# Side-chain swaps in a minibinder against RimM

The target was ribosome maturation factor RimM from Gammaproteobacteria.

Target sequence: MGRLGAARGLKGWLRVKSFADPPEQLENYRTWNLLVNDQCREMTLRRFRTTPRGLECLLDGVETRDAAEALRGAEIRVNRADLPPAGENEWYWADLEGLDVLNLEGRLLGRVHGLMATGANDVLIVQGERRRLIPFVQGSRVREIDLQARQLIVDWDPAD

Starting binder: LTAELLKYSEGENSDGRPVYTALYRVTNAKGDSATIIKFFKSSEEVERHFMERYGLVVTDSLLN

All structures and binding outcomes here were predicted by computation, and none was measured.

## The binder's sheet, near target E90 and T31

Step 1 made the swap I36Y in the binder's third strand, where isoleucine had rested against target E90 and Y92. Predicted affinity increased greatly. The tyrosine kept those contacts and also reached target P84, lying against it and hydrogen-bonding to its backbone. That extra reach probably outweighed the loss of a salt bridge between binder K38 and target E90. The variant became the parent, the running best on which further swaps were made.

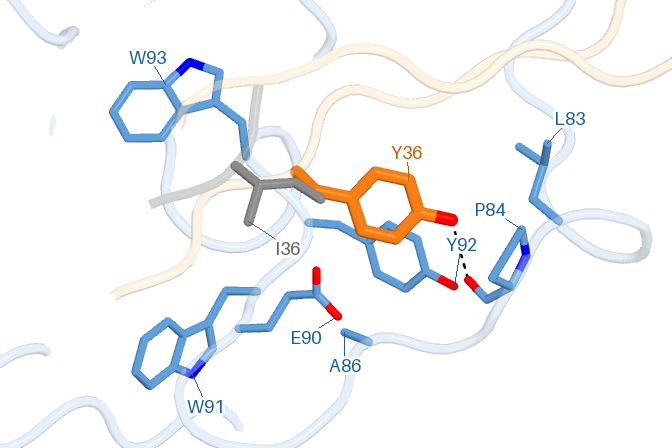
I36Y near target P84, E90 and Y92, with the old side chain in gray, the new one in orange and target residues in blue. Each close-up shows one of several predicted models, with close polar atoms joined by dashes; the text counts only contacts that most of the models share.

Step 2, Y24N, replaced a second-strand tyrosine that hydrogen-bonded to target E90. The variant underperformed the parent by a wide margin in silico. Asparagine made no lasting contact with the target, and binder Y36 lost its hold on target P84. New salt bridges from binder K7 and K38 did not compensate, which suggests that Y24 both reached E90 and helped position the ring of Y36.

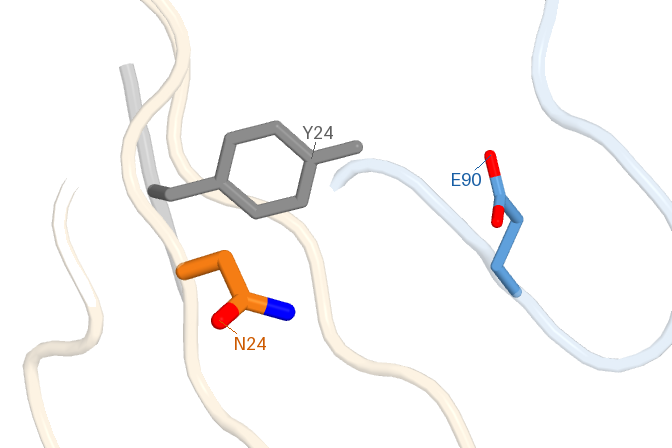
Y24N beside target E90.

In step 3, R25K changed the next binder residue, an arginine with no persistent partner on the target. Predicted binding was reduced, so R25 stayed. Lysine kept the positive charge and likewise found no partner, leaving the result unexplained by the contacts.

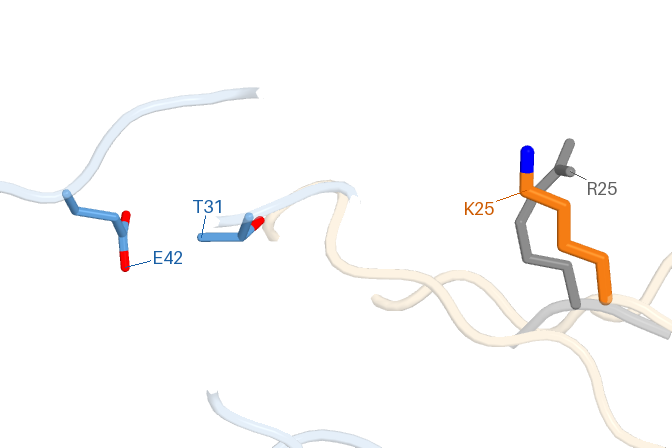
R25K with target T31 and E42.

## The target loop from F136 to G139

Step 4 introduced S14N in a binder loop, where serine had hydrogen-bonded to the backbone of target G139 through both its main chain and its side chain. The swap was predicted to be beneficial and was carried forward. Asparagine showed only the main-chain bond, so no new contact accounted for the gain. It may have suited the shape of the loop, as asparagine often does in turns.

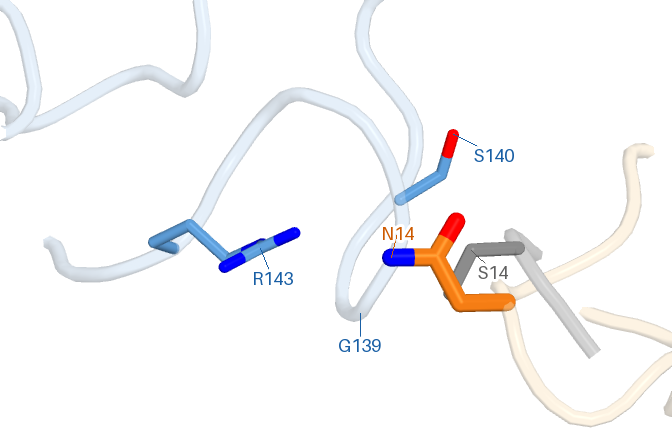
S14N near target G139, S140 and R143.

Step 5 tested F39T in the binder's third strand. The phenylalanine had nestled among target W91, F136, V137 and Q138 while its backbone paired with target N89. Predicted affinity decreased. Threonine preserved the pairing and hydrogen-bonded to Q138, and binder T21 now met F136, but the ring's packing was gone. A small polar side chain probably covered this largely nonpolar patch too poorly.

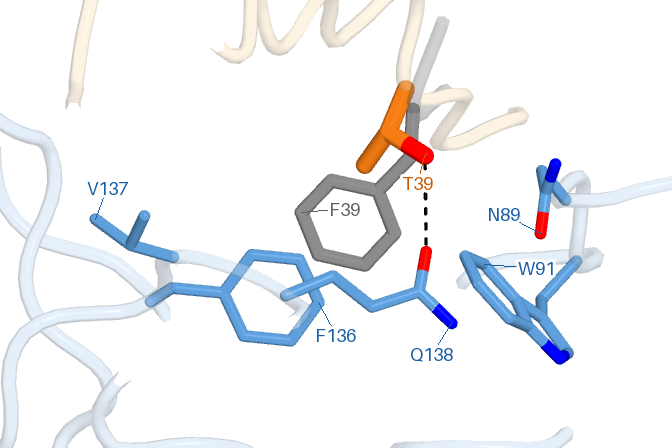
F39T among target N89, W91, F136, V137 and Q138.

Step 6, F39Y, added a hydroxyl to the same binder ring between target W91 and the loop. This was predicted to diminish binding sharply, and the parent kept F39. Tyrosine retained the old contacts and even added a hydrogen bond to the backbone of target Q138, so the contacts alone gave no explanation. One possibility is that the hydroxyl cost more in crowding or lost hydration than its bond returned.

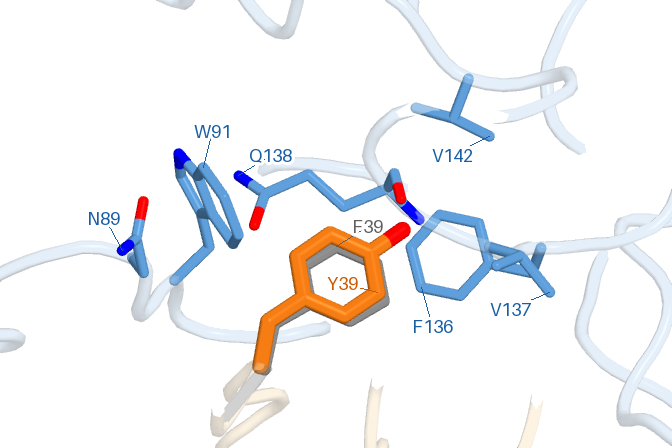
F39Y among target W91, F136, V137, Q138 and V142.

## The rim of the interface and the third strand

Step 7 reversed a charge on the binder's first strand with E10R, at a glutamate that only grazed target A120 and N121. Predicted binding was essentially unchanged, and the swap was not kept. Arginine stayed just as marginal, probably too far out for its charge to matter.

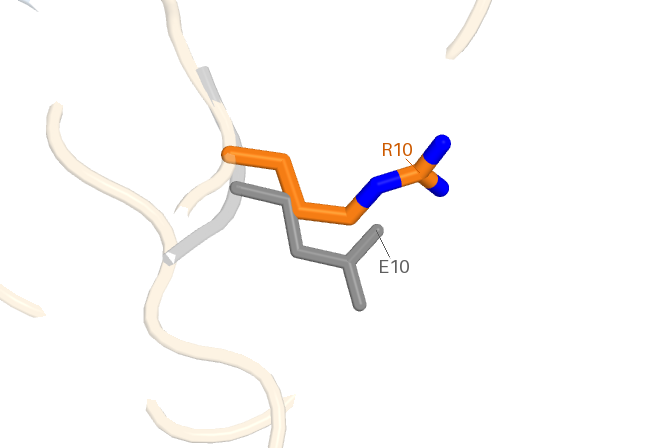
E10R, with no target residue near enough to be drawn.

In step 8, D32N neutralized a third-strand aspartate that sat near another negative charge, target D82. The swap was predicted to be neutral and was set aside. Asparagine hydrogen-bonded to the backbone of target R30 and leaned against target T31. These contacts and the relief of repulsion apparently counted for little, perhaps because water competes for bonds and screens charges at an interface edge.

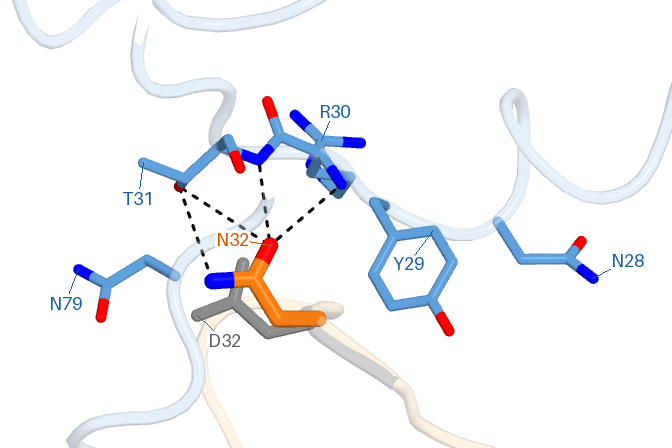
D32N near target R30, T31 and N79, with the old binder overlaid on the new pose.

Step 9 returned to binder position 36 with Y36L, replacing the tyrosine that spanned target P84, E90 and Y92. The variant underperformed in silico, so Y36 remained. Like the original isoleucine, leucine touched E90 and Y92 but missed P84, and new hydrogen bonds from binder D32 and S33 did not make up the difference. Hydrophobic character alone seemed insufficient, although these swaps did not separate the value of the ring from that of its hydroxyl.

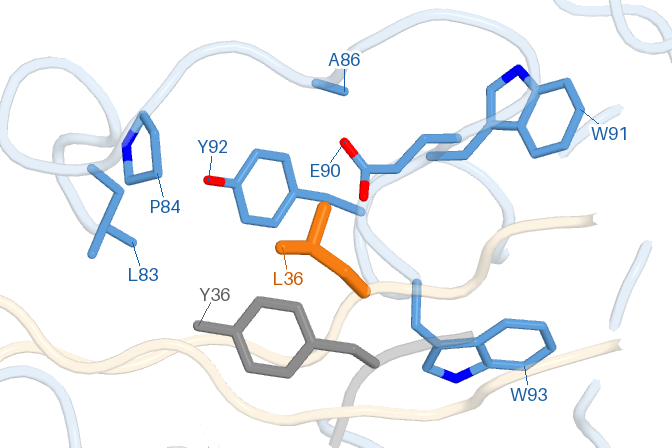
Y36L beside target P84, E90 and Y92.

## The nonpolar surface around target L115

Step 10 made the swap K7M in the binder's first strand, where lysine had lain against target A117 and formed a salt bridge with target D122. Predicted binding improved, and the variant became the parent. Methionine gave up the salt bridge but still touched both residues, and it extended to target L115 and M116. Elsewhere, binder I37 gained contact with target L96, and the side chain of binder N14 bonded to the backbone of target G139. Covering nonpolar surface was probably worth more here than pairing charges.

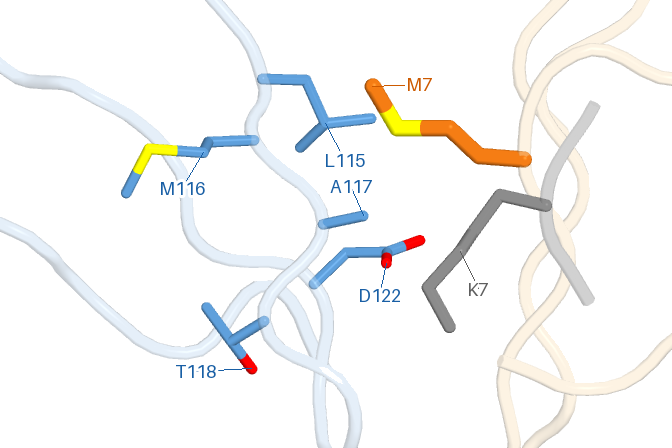
K7M with target L115, M116, A117 and D122.

Step 11, I37W, enlarged a third-strand isoleucine that fitted among target W91, W93, L96 and F136. The swap was predicted to be strongly deleterious and was dropped. Tryptophan kept the backbone pairing with W91 but lost W93 and L96, while binder M7 parted from target M116 and binder F39 from target F136. The indole was likely too bulky for the space and disturbed the packing around it.

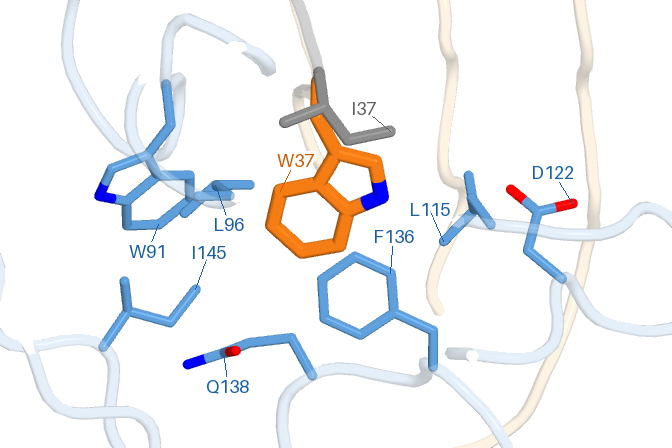
I37W among target W91, L96, L115 and F136.

## The target loop from D82 to P84

Step 12 placed N28W in the binder's second strand, where asparagine had hydrogen-bonded to the backbone of target D82 and touched target L83. Predicted affinity decreased, leaving the parent as it was. Tryptophan contacted target M1 and L83, but the hydrogen bond disappeared, as did the salt bridge from binder K30 to D82. The compact amide probably held this region in a way that added bulk could not replace.

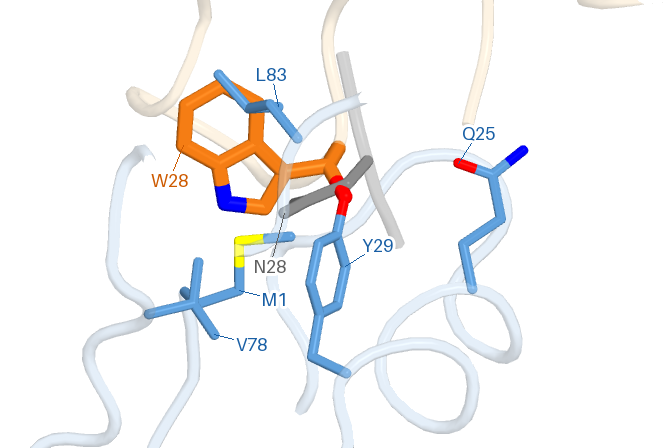
N28W near target M1, Y29 and L83, with the old binder overlaid on the new pose.

In step 13, L1K changed the binder's N-terminal leucine, which rested on target P84. Predicted binding stayed about the same, and L1 was retained. Lysine also lay against P84, and binder Y54 came into contact with that proline. The aliphatic part of lysine could presumably stand in for leucine at the chain end.

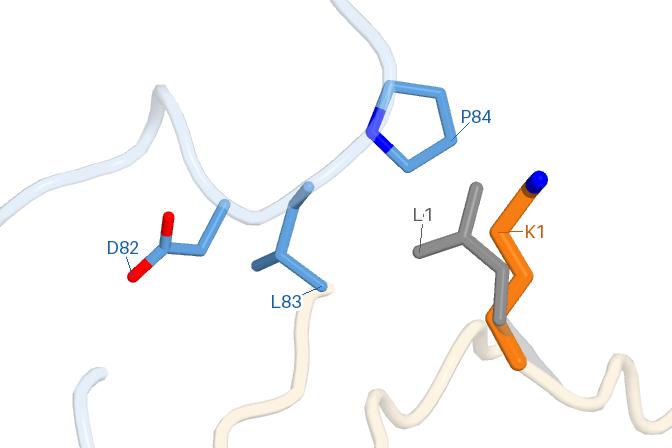
L1K beside target D82, L83 and P84.

Step 14 applied Y54M to the binder's helix, at a tyrosine that only brushed target P84. Predicted binding was greatly reduced, so Y54 stayed. Methionine made fuller contact with P84, but binder I37 lost target L96 and binder D32 lost target L83. The tyrosine may have mattered mainly by supporting the binder's own fold, a role that target contacts would not show directly.

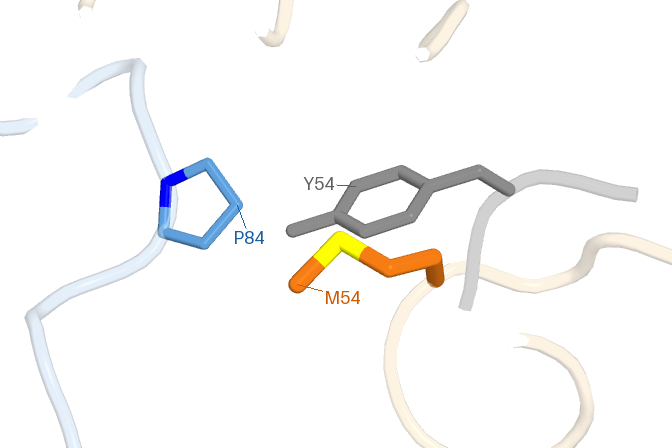
Y54M next to target P84.

Step 15, D32A, trimmed the binder aspartate that, in this parent, touched target L83 and lay near the acidic target residues E42 and D82. The variant performed on a par with the parent in silico and was not adopted. Alanine removed the like-charge pairing and scarcely reached L83. Together with D32N, this suggested that the side chain had little net influence.

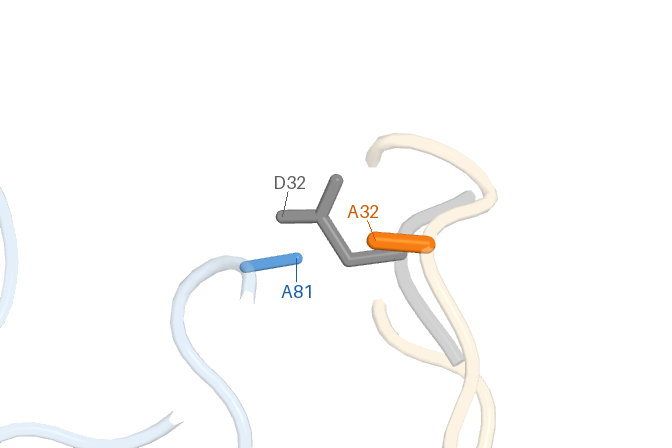
D32A near target A81, with the old binder overlaid on the new pose.

Step 16 tried V26F on a second-strand valine in only glancing contact with target L83 and P84. Predicted affinity decreased steeply. Phenylalanine settled against P84, and binder T21, H49 and Y54 gained contacts, but binder V19 lost target V137 across the interface. The larger ring may have shifted how the whole binder sat, giving a poorer fit despite the added contacts.

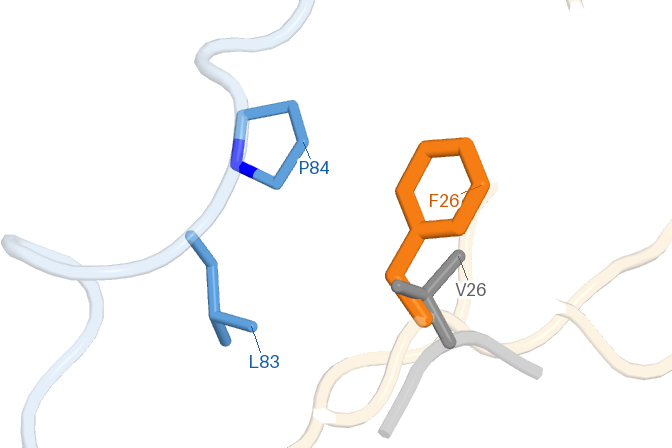
V26F beside target L83 and P84.

## The whole interface

The best design overall was the parent established in step 10, K7M/S14N/I36Y, which far outperformed the starting binder in silico and had a confidently predicted interface.

Final binder: LTAELLMYSEGENNDGRPVYTALYRVTNAKGDSATYIKFFKSSEEVERHFMERYGLVVTDSLLN

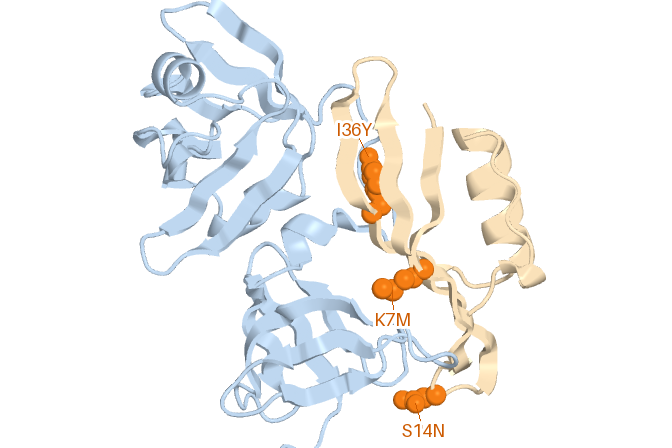
The final complex, with the target in pale blue, the binder in pale orange and the K7M/S14N/I36Y side chains as orange spheres.

The predictions favored a binder whose third strand paired, through the backbones of T35, I37 and F39, with target W93, W91 and N89. Along that strand they preferred a tyrosine at 36 that could reach target P84, a compact hydrophobic isoleucine at 37 and an unsubstituted phenyl ring at 39. Around it they favored a flexible nonpolar methionine at binder position 7 for target L115 and M116, asparagine at 14 by target G139, tyrosine at 24 for target E90 and asparagine at 28 for the backbone of target D82.

The predictions argued against large aromatics at binder positions 26, 28 and 37, aliphatic residues at 36, and threonine or tyrosine at 39. They also favored keeping binder R25 and Y54, although neither made much direct contact. Binder positions 1, 10 and 32 tolerated the charge changes tried, making them the likeliest places to adjust the surface without losing predicted affinity.